Nanobody mutations against an Opitutaceae lipocalin-like protein

The target is a lipocalin-like domain-containing protein from Opitutaceae.

Target sequence: MNEFGRQLQGTWALVRAELGGQPMPPEAAARVEIQFDAQGGYCVRFAGEITDAGRFTLTACAEGCDSPLQIALWGEIGTNTQRKLPGIVQLRGDRLRLCLALEGDAAPSEFSSKAGTAHYLVTYRRGTH

Starting nanobody, numbered sequentially: QVQLVESGGGLVQPGGSLRLSCAASGFTFIWYAMNWYRQVPGQGLEWVTSISTTGRPTYADSVKGRFTVSRDNPKSTVSLQMNSLKPEDTGVYYCMARLLYSLTIKHWGQGTQVTVSS

Predicted complex (target, then binder):
Amino acid sequence: MNEFGRQLQGTWALVRAELGGQPMPPEAAARVEIQFDAQGGYCVRFAGEITDAGRFTLTACAEGCDSPLQIALWGEIGTNTQRKLPGIVQLRGDRLRLCLALEGDAAPSEFSSKAGTAHYLVTYRRGTH
Amino acid sequence: QVQLVESGGGLVQPGGSLRLSCAASGFTFIWYAMNWYRQVPGQGLEWVTSISTTGRPTYADSVKGRFTVSRDNPKSTVSLQMNSLKPEDTGVYYCMARLLYSLTIKHWGQGTQVTVSS
Repeated sequence: MNEFGRQLQGTWALVRAELGGQPMPPEAAARVEIQFDAQGGYCVRFAGEITDAGRFTLTACAEGCDSPLQIALWGEIGTNTQRKLPGIVQLRGDRLRLCLALEGDAAPSEFSSKAGTAHYLVTYRRGTH
Repeated sequence: QVQLVESGGGLVQPGGSLRLSCAASGFTFIWYAMNWYRQVPGQGLEWVTSISTTGRPTYADSVKGRFTVSRDNPKSTVSLQMNSLKPEDTGVYYCMARLLYSLTIKHWGQGTQVTVSS
């Protein structure tokens, strides 16, 4: 198990999110969690109910490359069933940032959700479990 | 105040076309998947089409190829172009907004009547 994959495991509570440059309503944001497990599964819950779940893969940039670590979500249940969402991921202490392209095949090149893009930028804090 | 207001319904002959519109206000539109449902006389509420927060559409088999859903996020509107209309498309058409990731946060419009008749 690679070290980043081990650090990713567990439950993460959403702190903030943006879609196309617009922030998620705060009352909804407080109800979102994502969990990553040791078997390469991910699960998104809203107020305790599963709304998106599937598999994830991690791809390191080539040595000497300055690009962020890549993640792809492969949806199996719920919102993203039968879809691959390419993205980038970053851990800093108890904070996790994820930026996904909700359209197209290319991962975002930066942690940004500019207006007019289909980029989903989310920051999580590690849960106590 | 949250509002969804449908418009564009009416009487049309078989084979004709209509364009429905749904105007949203009082919530952050881009965070909601948008849906069209219809209440067909003598039947329950039937899902017609959905469009994701980023514009990816899905359709019921009964309307696929005839109906086209689209959204305009800057204008907070969703539209339904209905072509090759059939008498069985008659019903009250409702717009529904569902918050991304939520199973329970939904908003409904009041409906607009579509009648397909000779």

All structures and outcomes here are computed predictions, and none has been tested experimentally.

Mutant 1. Together, I30Y, S52A and R56D are predicted to make the nanobody bind far worse. In the reference, initially the starting design, I30 of CDR1 rests against target L19 and Q22. In CDR2, S52 grazes target E103, and R56 lies against the like-charged target R83. An aspartate might seem a better partner for R83, but the mutant has no reliable placement, so its contacts cannot explain the loss.

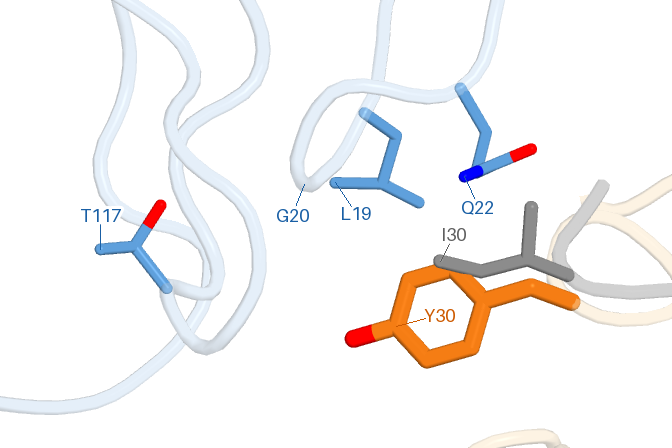
I30Y with target L19, G20, Q22 and T117; the old side chain is gray, the new one orange and target residues blue. These views use one predicted model apiece and draw its polar contacts as dashes; the discussion ignores those that don't recur across predictions.

Mutant 2. With R56K and L100R, predicted affinity falls sharply relative to the reference. K56 keeps a positive charge near target R83 but loses the arginine's packing against it. In CDR3, R100 contacts target T79, which the leucine only brushed, and hydrogen-bonds to target N80. Meanwhile, binder T54 loses its hydrogen bond to target E103. The lost CDR2 contacts may outweigh the gain, though neither mutation is isolated.

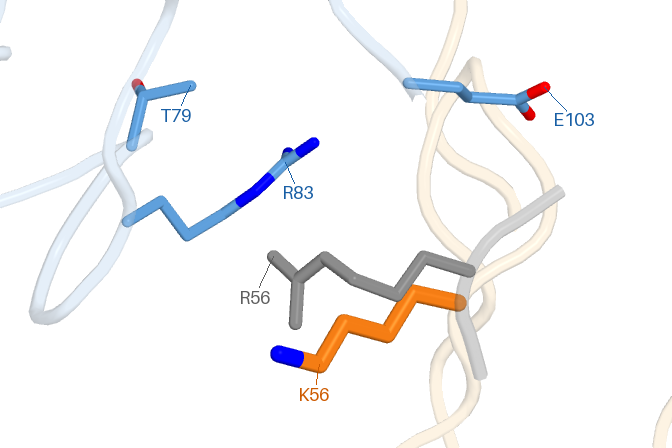
R56K with target T79, R83 and E103.

Mutant 3. Against the reference, the I30K/Y101W mutant is predicted to be much the weaker binder. Y101 of CDR3 normally sits against target V44, D52 and Y120, with its backbone hydrogen-bonded to target T51. The mutant cannot be placed with confidence. Tryptophan may be too large for that site, or lysine at binder position 30 may sit poorly beside the nonpolar target L19.

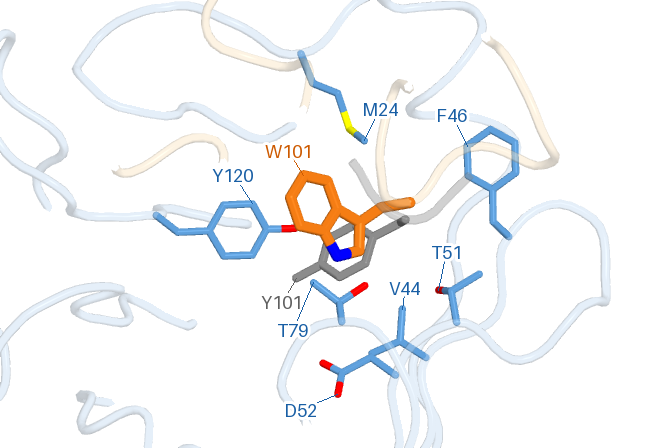
Y101W, laid onto the earlier design's pose, with target M24, V44, F46, T51, D52, T79 and Y120.

Mutant 4. T53I and L99Y make modelled binding far worse. In the reference, T53 of CDR2 touches target L19 and L99 of CDR3 leans on target F46. Both replacements are larger and could crowd these nonpolar contacts, but no dependable pose emerges to show it.

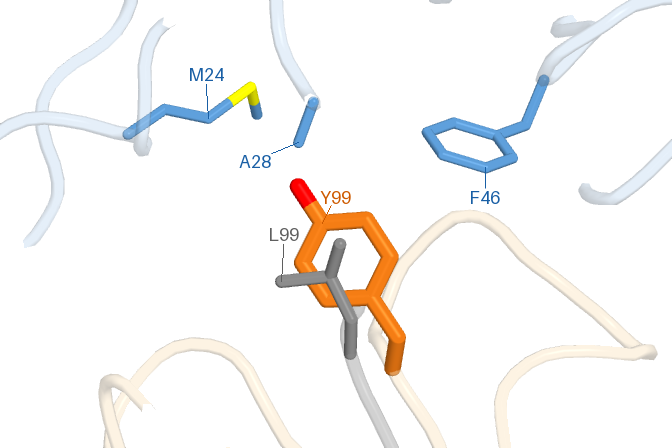
L99Y with target M24, A28 and F46.

Mutant 5. For T53R/Y101S, expected affinity drops far below that of the reference. The mutations put a long, charged side chain where the threonine met target L19 and remove the ring that lay against target V44, D52 and Y120. Either could plausibly cost nonpolar contact, although the mutant's position on the target is unresolved.

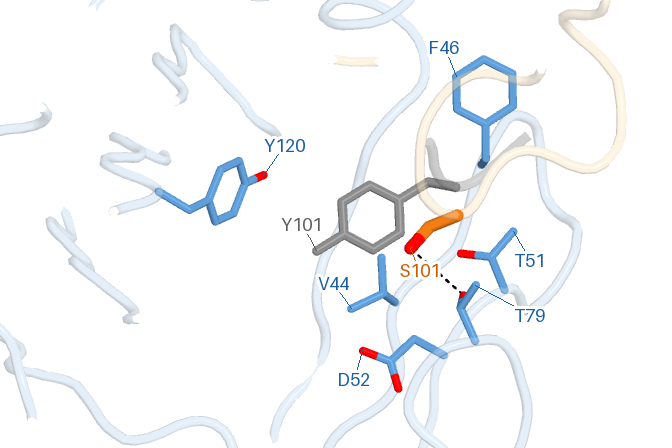
Y101S with target V44, F46, T51, D52, T79 and Y120.

Mutant 6. The T28L/L103N mutant is predicted to bind about as well as the reference. L28 of CDR1 only skims target Q22 and P23, as the threonine did, and now also P25. N103 of CDR3 keeps the leucine's contact with target T51, suggesting that this position need not be hydrophobic. Binder I105 gains contact with target A28, while binder L99 leaves target F46. Neither mutation is retained.

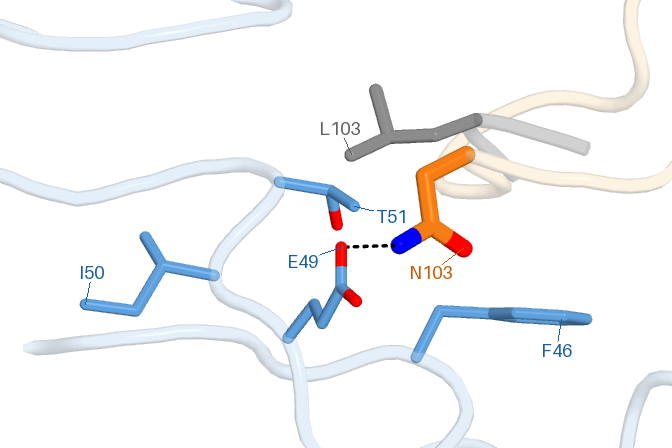
L103N with target F46, E49, I50 and T51.

Mutant 7. L99K and Y101T are predicted to weaken binding greatly. Lysine brings a charge to the position facing target F46, and threonine is too short to cover the surface the tyrosine occupied. Both could undermine the nonpolar contacts of CDR3, but the modelled complex is too uncertain to tell which matters.

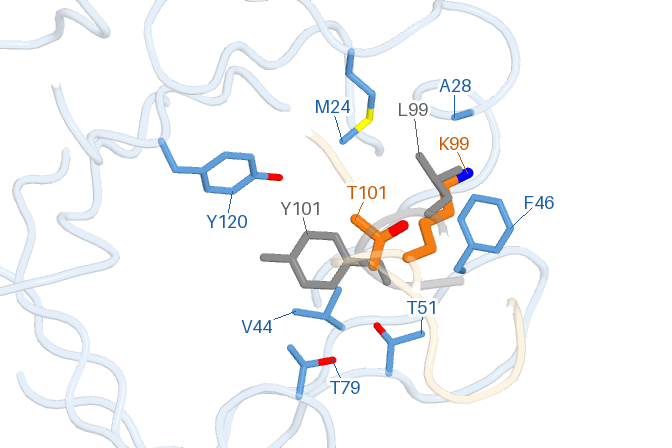
Y101T and L99K with target M24, A28, V44, F46, T51, T79 and Y120.

Mutant 8. With I30V and L100V, computed affinity falls relative to the reference. V30 still reaches target Q22 but no longer L19, and V100 lacks even the leucine's slight contact with target T79. Binder Y101 also loses target D52, and binder L103 loses target T51. Shortening the side chains appears to loosen the fit beyond the mutated positions.

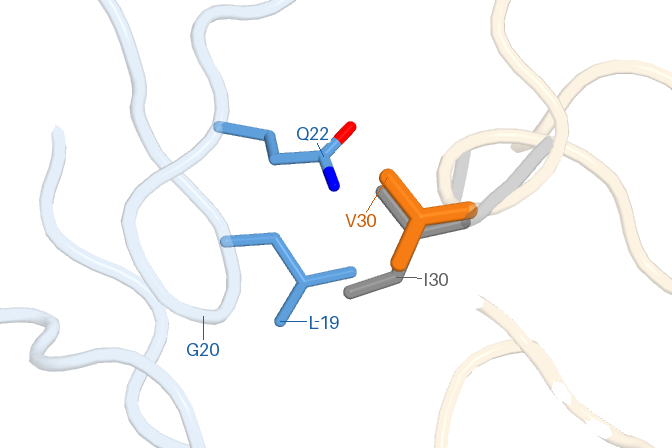
I30V with target L19, G20 and Q22.

Mutant 9. Compared with the reference, T54I/Y101T is expected to be the weaker binder. I54 keeps the threonine's contacts with target L102, E103 and A118, but has no hydroxyl to hydrogen-bond to E103. T101 makes only glancing contact with target M24, V32, F46 and T51, in place of the tyrosine's packing and backbone hydrogen bond. Either loss could account for the decline.

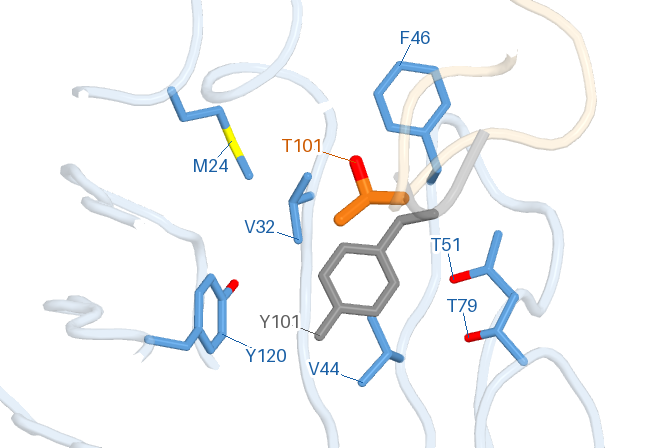
Y101T with target M24, V32, V44, F46, T51, T79 and Y120.

Mutant 10. I30M, T54N and R56E make predicted binding far worse, and no credible pose remains. They change the side chain beside target L19 and Q22, replace the hydroxyl bonded to target E103 and reverse the charge next to target R83. The cause cannot be assigned, but as in mutant 1, offering R83 an acidic partner does not rescue the combination.

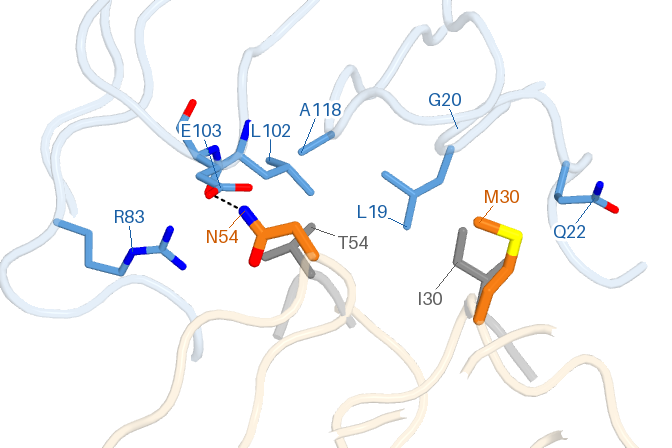
T54N and I30M with target L19, G20, Q22, R83, L102, E103 and A118.

Mutant 11. For S102P/I105T, both in CDR3, predicted affinity rises above that of the reference. The serine and isoleucine both lay against target F46. Now the pose shifts: P102 meets target M24 and forms a backbone hydrogen bond to target T51, while T105 makes no lasting contact. Binder S52 gains a hydrogen bond to target E103, and binder T28 reaches target Q22. Binder I30 trades target L19 for G20, and binder W31 loses target A17 and its hydrogen bond to the P23 backbone. Proline may help by stiffening the loop and presenting a nonpolar ring to the methionine, though its effect is not isolated. This mutant becomes the reference.

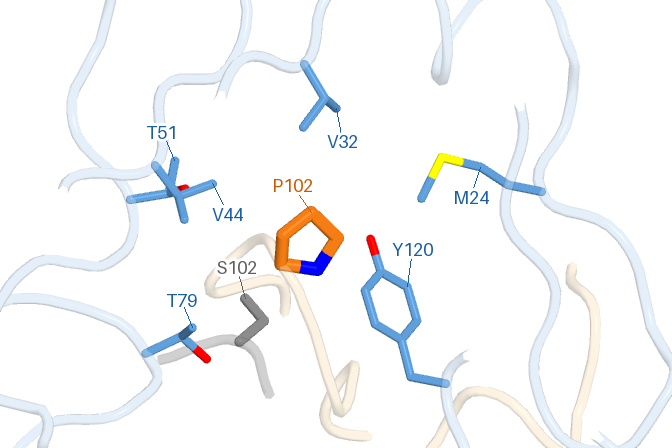
S102P, with the old binder laid onto the new pose, and target M24, V32, V44, T51, T79 and Y120.

Mutant 12. Against the new reference, I30W/S52T/L103T is predicted to be the stronger binder. W30 keeps the isoleucine's contacts with target G20 and Q22, extends to L19, G116 and T117, and hydrogen-bonds to the T117 backbone. T52 preserves the serine's hydrogen bond to target E103, and T103 stays on target F46 while giving up T51. Binder W31 regains its bond to the target P23 backbone and contacts P25, and binder Y32 bonds to target E27, although binder T53 leaves target A118. A better-seated CDR1 may explain the gain. All three mutations are carried forward.

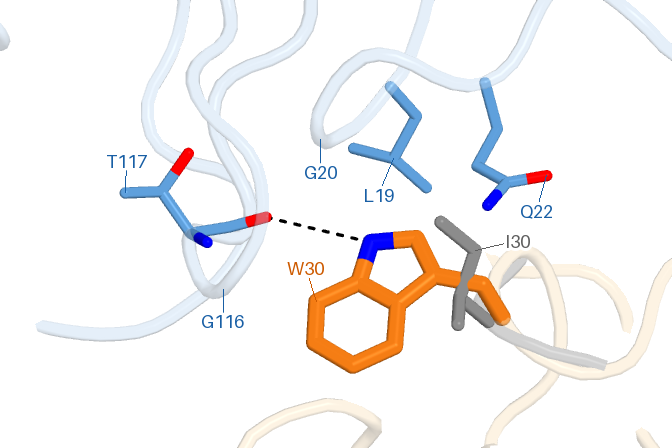
I30W with target L19, G20, Q22, G116 and T117.

Mutant 13. T52I, L100F and P102R are predicted to make binding far worse. Isoleucine cannot keep the threonine's hydrogen bond to target E103, and phenylalanine adds bulk where the leucine now meets target L102. Arginine replaces the rigid proline with a flexible, charged chain beside the nonpolar target M24 and V32. Any of these could be responsible, as the mutant finds no convincing placement.

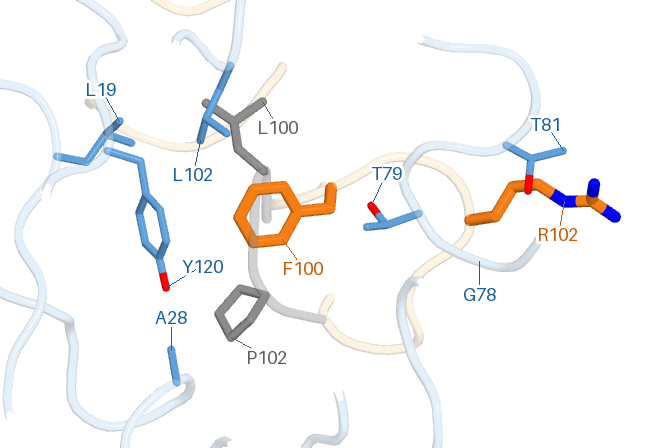
P102R and L100F, laid onto the earlier design's pose, with target L19, A28, G78, T79, T81, L102 and Y120.

Mutant 14. With W30I and L100R, modelled affinity rises relative to the reference. The restored I30 touches only target G20 and Q22, giving up the tryptophan's wider reach and hydrogen bond. R100 keeps the leucine's contact with target L102 and adds hydrogen bonds to its backbone and to target N80, despite the like charge of target R83 nearby. Binder T28 gains target P25 and binder W31 regains target A17, while binder Y101 loses target L85 and L102. The arginine's bonds plausibly drive the gain. Since L100R also appears in mutant 2, its value seems to depend on the pose or the accompanying mutations. This mutant becomes the reference.

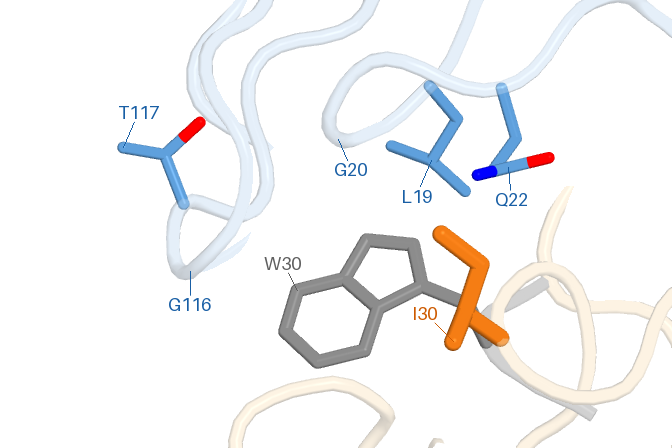
W30I with target L19, G20, Q22, G116 and T117.

Mutant 15. Relative to the reference, I30D/T52V/T105I is predicted to be the weaker binder. D30 keeps target Q22 but loses G20. V52 has the threonine's shape without its hydroxyl, so it touches target E103 without a hydrogen bond, and binder T54 also loses packing against that glutamate. I105 contacts target E27, which the threonine only grazed, and A28. Binder W31 gains target Q22 and binder Y101 regains target L102, but these additions apparently fail to offset the losses.

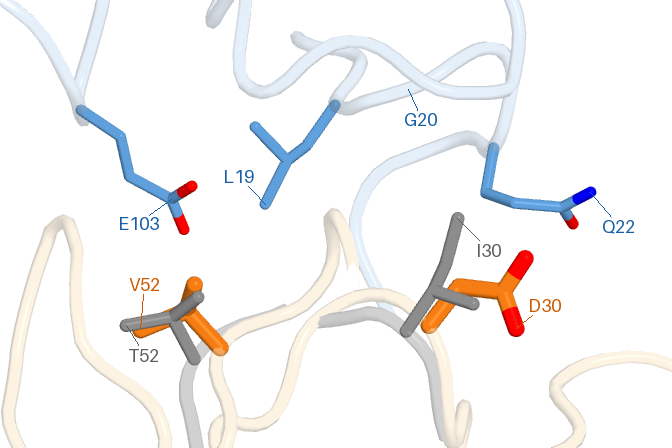
I30D and T52V with target L19, G20, Q22 and E103.

Mutant 16. T52L and R100W make expected binding far worse. L52 touches target E103 but cannot hydrogen-bond to it. W100 lies against target R83 and L102, removing the like-charge pairing but also the bonds to target N80 and the L102 backbone. Binder T28 and Y32 lose packing against target P25 and E27, respectively. Nonpolar contact seems a poor substitute for these hydrogen bonds.

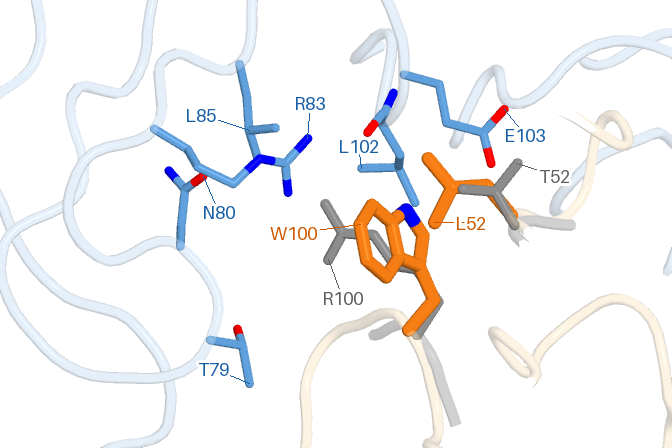
R100W and T52L with target T79, N80, R83, L85, L102 and E103.

The best design overall is mutant 14, which carries S52T, L100R, S102P, L103T and I105T. It is predicted to bind far better than the starting nanobody, with a confidently modelled interface.

Final sequence: QVQLVESGGGLVQPGGSLRLSCAASGFTFIWYAMNWYRQVPGQGLEWVTSITTTGRPTYADSVKGRFTVSRDNPKSTVSLQMNSLKPEDTGVYYCMARLRYPTTTKHWGQGTQVTVSS

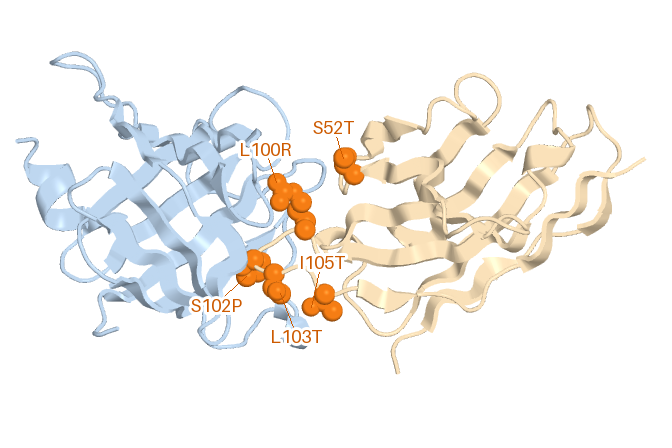
The final complex, with the target pale blue, the binder pale orange and side chains that differ from the start as orange spheres.

The predictions favor a binder anchored in CDR1 by W31, which covers target A17 to L19, P23 to P25 and Y120 and hydrogen-bonds to the Q22 and P23 backbone. W31 is never mutated, so its importance is inferred from these contacts. Beside it, binder Y32 bonds to target E27, and position 30 accommodates isoleucine or tryptophan. In CDR2, small hydroxyl-bearing side chains are favored at 52 and 54, where both bond to target E103.

In CDR3, the predictions favor arginine at 100 for target N80 and the L102 backbone, at least in the shifted pose. They also favor tyrosine at 101 against target D52 and Y120, and proline at 102 against target M24 and V32. Binder L99 and T103 meet target A28 and F46, respectively.

The changes to avoid are nonpolar replacements at binder position 52, any of the tested replacements at 53, 54, 56, 99 and 101, and aromatic side chains at 100. Every mutant carrying one is predicted to bind worse, but each has several mutations, so the evidence applies more firmly to the combinations than to any single position.